# Mutating a minibinder against a PadR-family regulator

The target is a transcription regulator PadR N-terminal domain-containing protein, and the binder is a helical minibinder of 80 residues.

Target sequence: MGTKADVWQGTLALMILRTLDALGPQHGYGIARRIEQTSGDRLSVNYGTLHPALLKLEQEGAISSEWGQSENGRRAKFYTLTRRGRTEMARASREWAEATAIMARFLGEGGGA

Starting binder sequence: SNPALAALAAILADLQAKLDAGEKLTKSELDRIMDRADELFDEAMSDSDDPAEREEIEEVYFRVNFLYYFAIMRAPDDDQ

The site on the target includes a helical surface (Gly28, Tyr29, Ala32, Tyr47, His51, Leu54), neighboring strands (Trp67, Ser70, Arg74, Arg75, Ala76, Lys77, Tyr79) and loop residues (His27, Asn46, Asn72). The binder faces it mainly with helices 2 and 3.

All structures here are modeled, so every effect on binding is a prediction and not a measurement. Each design is made from the best design so far and compared with it.

## 1. Glu59→Lys and Phe70→Tyr

Both positions lie on binder helix 3. Glu59 hydrogen-bonds to target His51, and Phe70 packs against target Tyr29, Ala32 and Asn46.

Predicted affinity rises, and both mutations are carried forward. Lys59 rests against His51, while Tyr70 keeps only Tyr29. Elsewhere, binder Glu58 gains a salt bridge to target Lys77 and binder Phe41 reaches target Trp67, though some other contacts lapse. The gain may come from this resettling, and neither mutation can be credited alone.

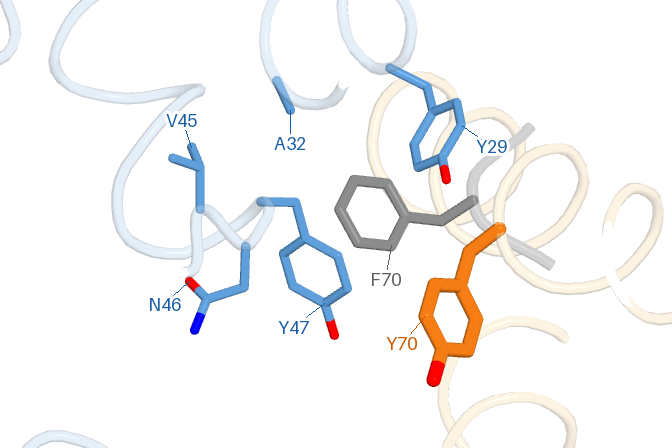
Phe70→Tyr near target Tyr29, Ala32 and Asn46, with the old side chain in gray, the new one in orange and target residues in blue. Dashes in these pictures mark polar contacts in a single prediction; the description keeps to bonds found in a majority of the models.

## 2. Phe41→Trp

Phe41, on binder helix 2, lies against target Trp67.

The mutation is computed to be unfavorable and is dropped. Trp41 touches both Trp67 and target Arg75, but binder Gln16 and Leu67 lose target Tyr47, and binder Phe62 loses target Leu54. The larger ring may nudge the binder away from the helical surface.

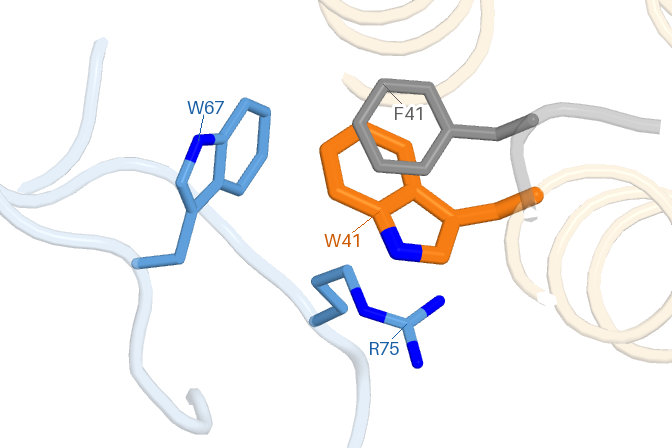
Phe41→Trp beside target Trp67 and Arg75.

## 3. Glu58→Asp and Tyr68→Leu

On binder helix 3, Glu58 pairs with target Lys77, while Tyr68 hydrogen-bonds to target Asn72 and packs against target Arg74.

The pair gives a predicted loss and is not kept. Asp58 preserves the salt bridge, but Leu68 makes no lasting contact. Leucine lacks tyrosine's reach and hydroxyl, making it the likelier cause.

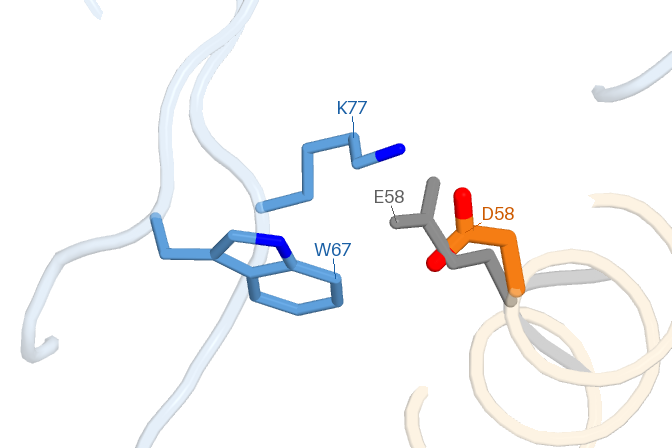
Glu58→Asp with target Lys77 and Trp67.

## 4. Asp31→Gln and Met34→Ser

Both helix 2 residues meet target Arg74, Asp31 through a salt bridge and Met34 through packing.

Predicted affinity falls, so neither mutation stays. Ser34 touches and hydrogen-bonds to the arginine, but Gln31 disengages and binder Asp35 loses its salt bridge too. New hydrogen bonds apparently do not replace the charge pairing.

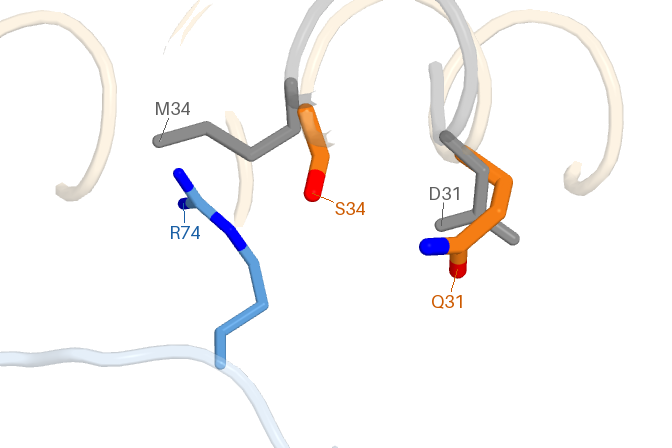
Met34→Ser and Asp31→Gln around target Arg74.

## 5. Asp35→Arg

Asp35, also on binder helix 2, forms a salt bridge with target Arg74.

This design is computed to be unfavorable and is set aside. Arg35 puts a positive charge beside the target's arginine, probably turning attraction into repulsion.

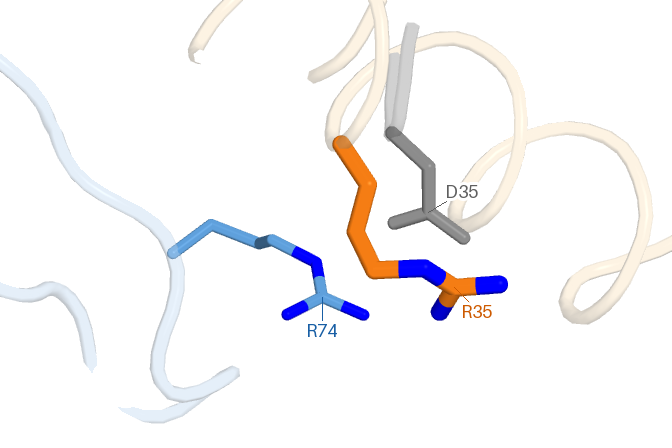
Asp35→Arg next to target Arg74.

## 6. Leu12→Lys and Phe66→Trp

Leu12, on binder helix 1, touches target Tyr47. Phe66, on helix 3, sits among target Gly28, Tyr29, Ala32, Asn46 and Tyr47.

The result is a predicted loss, and both mutations are discarded. Trp66 keeps those partners and adds target Leu50, but Lys12, Gln16 and Leu67 of the binder all lose hold of Tyr47. Either the new charge or the bulkier ring could be disturbing that patch.

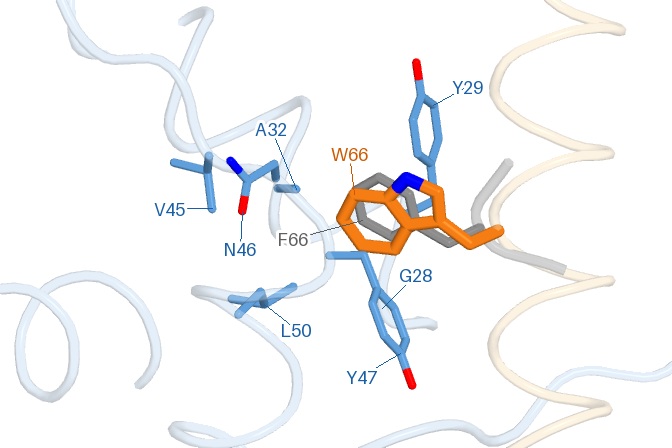
Phe66→Trp among target Gly28, Tyr29, Ala32, Tyr47 and Leu50.

## 7. Tyr69→Phe

Tyr69, on binder helix 3, packs against target His27, Tyr29, Ser70 and Arg74, and hydrogen-bonds to Ser70.

Removing the hydroxyl is computed to be favorable, and this becomes the best design so far. Phe69 keeps the packing and adds target Ala76. The ring may seat better without a polar group that must shed water to fit.

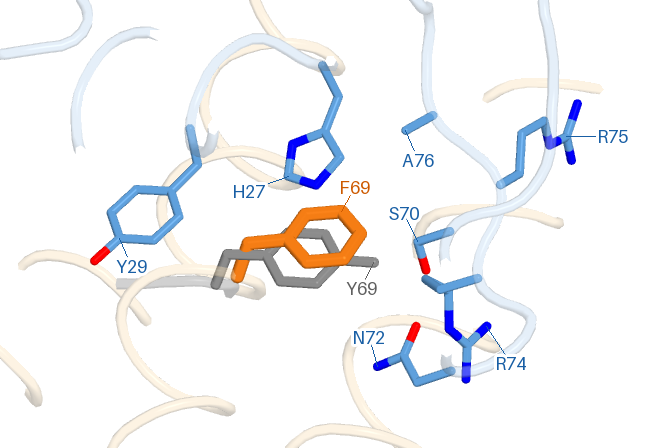
Tyr69→Phe among target His27, Tyr29, Ser70, Arg74 and Ala76.

## 8. Leu67→Phe and Arg74→Trp

On helix 3, binder Leu67 touches target Tyr47, and the binder's own Arg74 hydrogen-bonds to target Tyr29.

Predicted affinity falls sharply, and the pair is dropped. Neither new ring finds a stable partner, and binder Gln16 loses its hydrogen bond to Tyr47. Weaker engagement of both target tyrosines plausibly explains the loss, though each mutation's share is unknown.

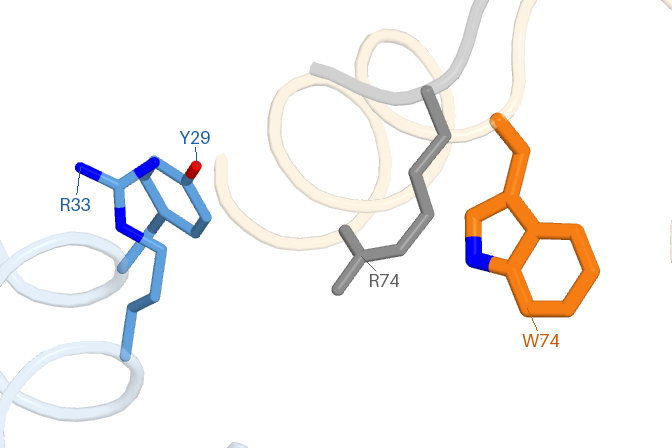
Binder Arg74→Trp near target Tyr29 and Arg33.

## 9. Asp42→Tyr

Asp42, on binder helix 2, makes a salt bridge with target Arg75.

A large predicted loss follows, so Asp42 stays. The modeled complex is too uncertain to assign new contacts. Replacing a compact partner for the arginine with a bulky ring is a possible cause.

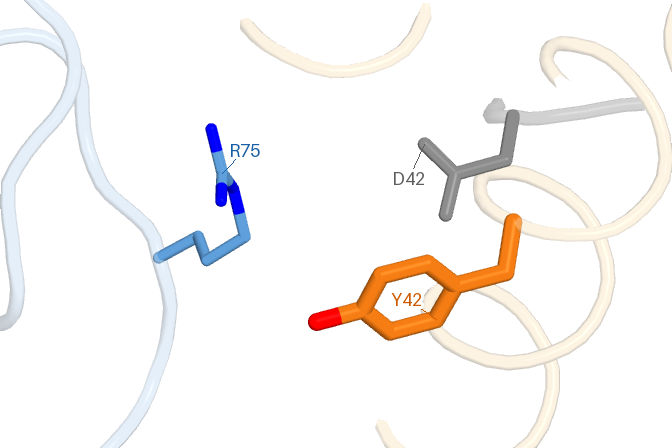
Asp42→Tyr with target Arg75.

## 10. Tyr68→Trp and Phe69→Leu

Binder Tyr68 contacts target Asn72 and Arg74. Its neighbor Phe69 touches target His27, Tyr29, Ser70, Arg74 and Ala76.

The combination is computed to be strongly unfavorable and is not kept. Trp68 retains both partners but loses the hydrogen bond to Asn72, and Leu69 reaches only Tyr29. Both changes may contribute, and new packing on target Trp67 and Arg75 does not compensate.

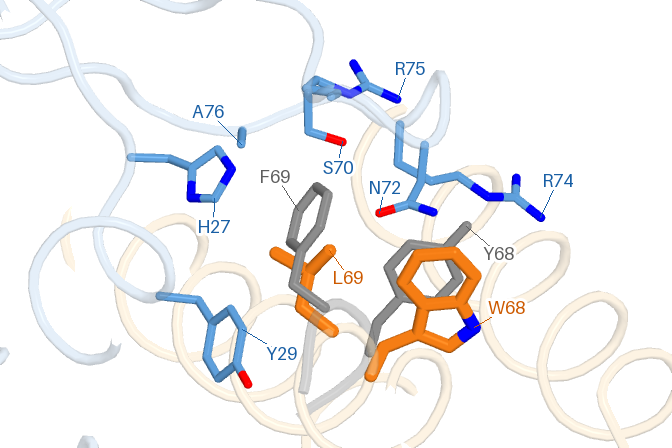
Phe69→Leu and Tyr68→Trp near target His27, Tyr29, Asn72 and Arg74.

## 11. Asp42→Asn and Phe62→Trp

Binder Asp42 pairs with target Arg75. Phe62, on helix 3, packs against target Gly28, Tyr47, His51, Leu54 and Tyr79.

Predicted affinity is essentially unchanged, and the best design so far stands. Asn42 holds Arg75 by a hydrogen bond, while Trp62 fills much the same space, hydrogen-bonds to Tyr79 and reaches target Lys77. Both mutations may be tolerated, or one may offset the other.

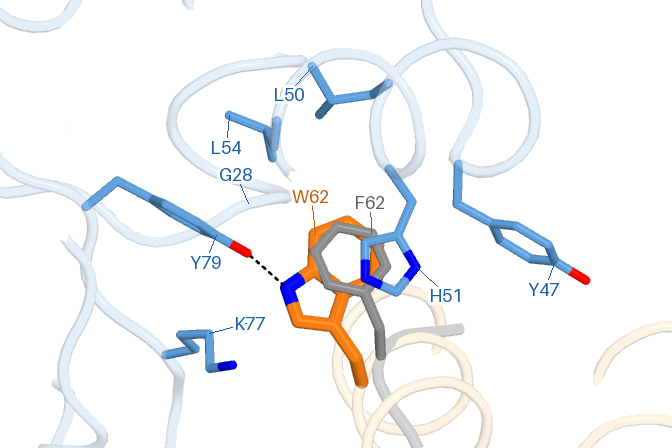
Phe62→Trp among target Tyr47, His51, Leu54, Lys77 and Tyr79.

## 12. Phe69→Val

Binder Phe69 spans the space from target His27 and Tyr29 to Ser70, Arg74 and Ala76.

The predicted loss is large, and phenylalanine is retained. Val69 touches only Ala76, and binder Phe62 slips off target Gly28. As with leucine in design 10, an aliphatic side chain seems unable to cover the ring's footprint.

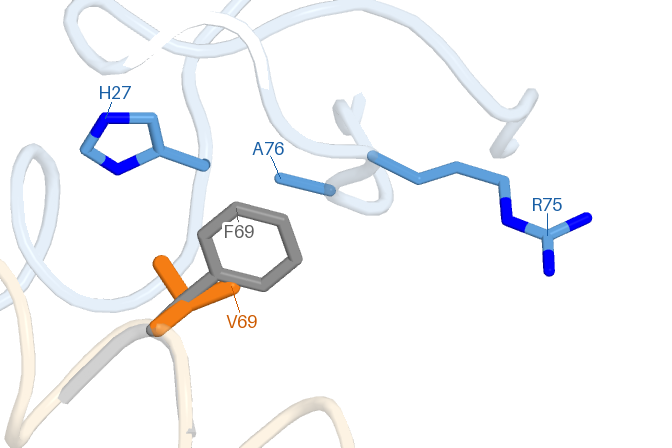
Phe69→Val near target His27, Arg75 and Ala76, with the old binder laid onto the new pose.

## 13. Tyr70→Ile

Tyr70, on binder helix 3, rests against target Tyr29.

Predicted affinity drops steeply, and Tyr70 stays. Ile70 still touches Tyr29, but binder Phe62 loses target Tyr79 and binder Phe69 loses target Arg74. These shifts only partly explain so large an effect. A flat ring may position the helix better than a β-branched side chain does.

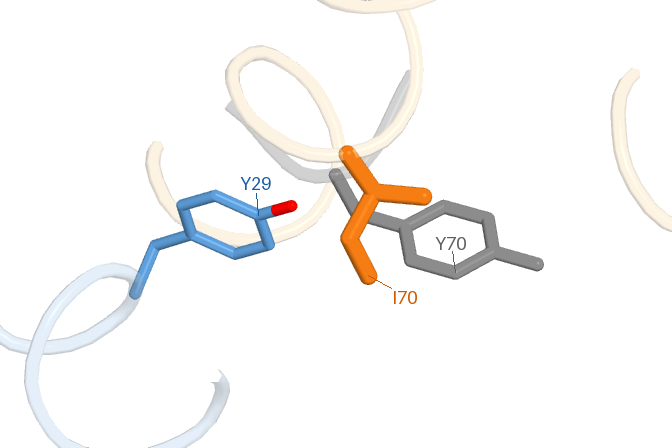
Tyr70→Ile against target Tyr29.

## 14. Glu58→Asp

Binder Glu58, the salt-bridge partner of target Lys77, is now shortened on its own.

The mutation is computed to be about neutral and is not adopted. Asp58 keeps the bridge and adds a hydrogen bond to target His51. Either acid appears to serve, which points to Tyr68→Leu as the source of the predicted loss in design 3.

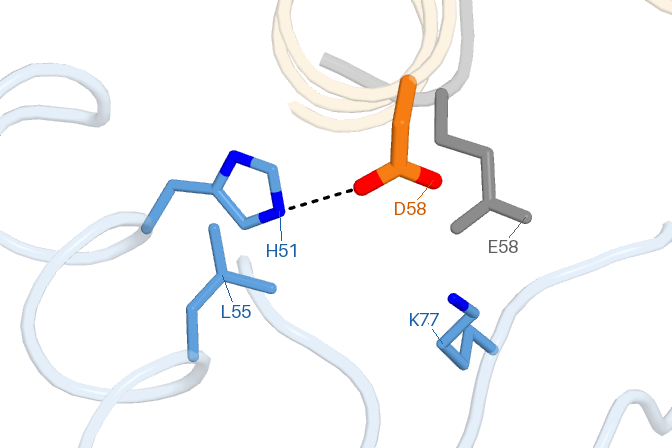
Glu58→Asp with target His51 and Lys77.

## 15. Phe62→Glu and Phe66→Leu

These binder rings lie a helical turn apart and share target Gly28 and Tyr47. Phe62 extends toward target His51, Leu54 and Tyr79, and Phe66 toward target Tyr29, Ala32 and Asn46.

Together the mutations give a large predicted loss and are discarded. Glu62 hydrogen-bonds to His51, pairs with target Lys77 and touches target Trp67, while Leu66 meets only Gly28 and His51. The new polar contacts probably cannot make up for the lost aromatic packing.

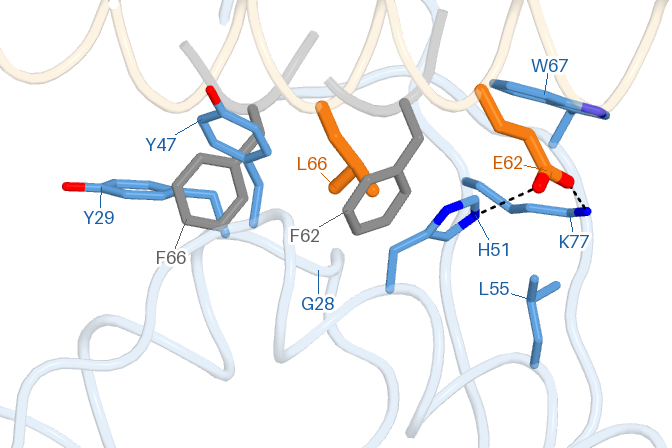
Phe62→Glu and Phe66→Leu near target Gly28, Tyr47, His51 and Lys77.

## 16. Asp31→Trp and Met34→Tyr

Binder Asp31 forms a salt bridge with target Arg74, and binder Met34 lies against the same arginine.

The design is computed to be highly unfavorable and is dropped. No reliable binding arrangement emerges, so the cause is uncertain. The rings may crowd the arginine and, as in design 4, an acidic partner is gone.

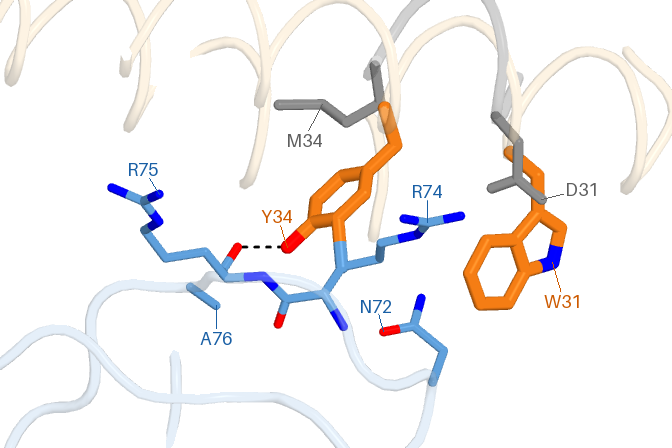
Met34→Tyr and Asp31→Trp near target Asn72, Arg74 and Arg75.

## 17. Asp42→Ser

Binder Asp42 supplies a negative charge to target Arg75.

Predicted affinity falls, and aspartate stays. Ser42 only grazes the arginine. Alongside the tyrosine and asparagine variants, this suggests a need for a compact polar group that still reaches Arg75, with charge perhaps optional.

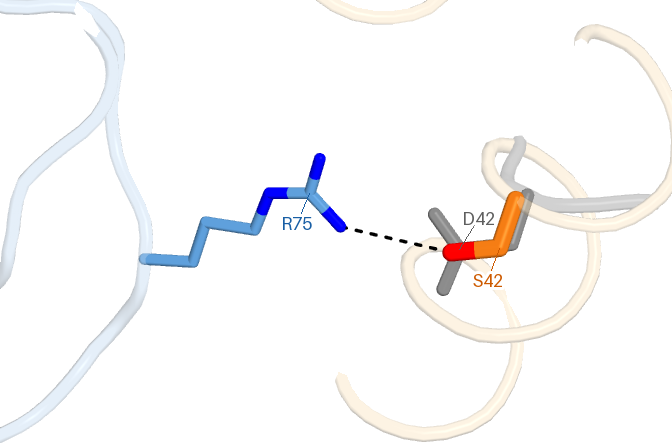
Asp42→Ser beside target Arg75.

## 18. Met73→Asp

Met73, on binder helix 3, makes only glancing contact with target Tyr29.

This mutation brings a predicted gain and is kept. Asp73 both packs against Tyr29 and hydrogen-bonds to it. A defined polar contact probably suits this spot better than a loosely held hydrophobic chain.

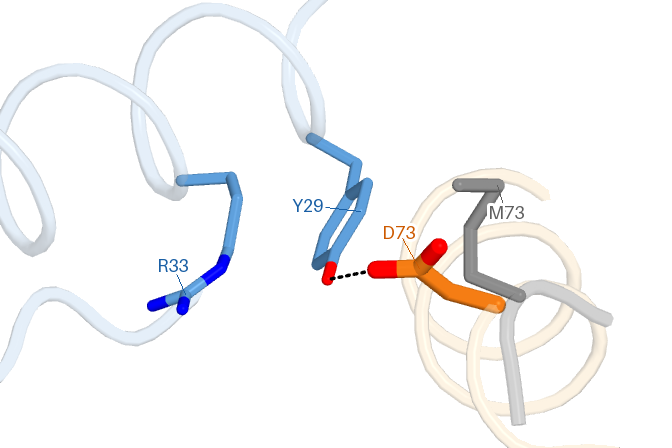
Met73→Asp near target Tyr29 and Arg33.

## The best design overall

Design 18 is the best, carrying Glu59→Lys, Tyr69→Phe, Phe70→Tyr and Met73→Asp. Its predicted affinity is far above that of the starting binder, and its interface is modeled with confidence.

Final binder sequence: SNPALAALAAILADLQAKLDAGEKLTKSELDRIMDRADELFDEAMSDSDDPAEREEIEKVYFRVNFLYFYAIDRAPDDDQ

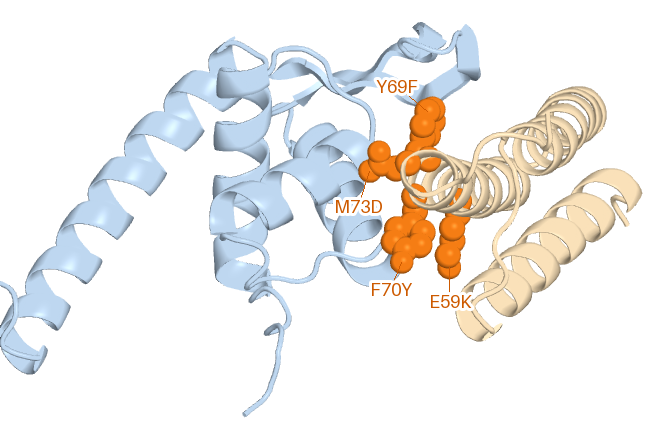
The final complex, with the target in pale blue, the binder in pale orange and side chains that differ from the start as orange spheres.

## What this target wants from a binder

The predictions favor an aromatic face on binder helix 3. Rings at 62 and 66 cover the target surface around Gly28 and Tyr47, although their importance is seen only in paired mutations. Position 69 does best with phenylalanine, and position 70 prefers tyrosine to isoleucine against target Tyr29. Tyrosine at 68 supplies both packing on target Arg74 and a hydrogen bond to target Asn72.

Around these rings, the predictions favor polar partners matched to the target: aspartates at binder 31 and 35 for target Arg74 (joined by Asp38, which is never varied), aspartate or possibly asparagine at 42 for target Arg75, either acid at 58 for target Lys77, and aspartate at 73 for target Tyr29.

They disfavor a positive charge beside target Arg74, aliphatic replacements for the helix 3 rings, and added bulk along helix 2. Extra contacts at a mutated position are no guarantee of a predicted gain, particularly when the binder loses its hold on target Tyr47.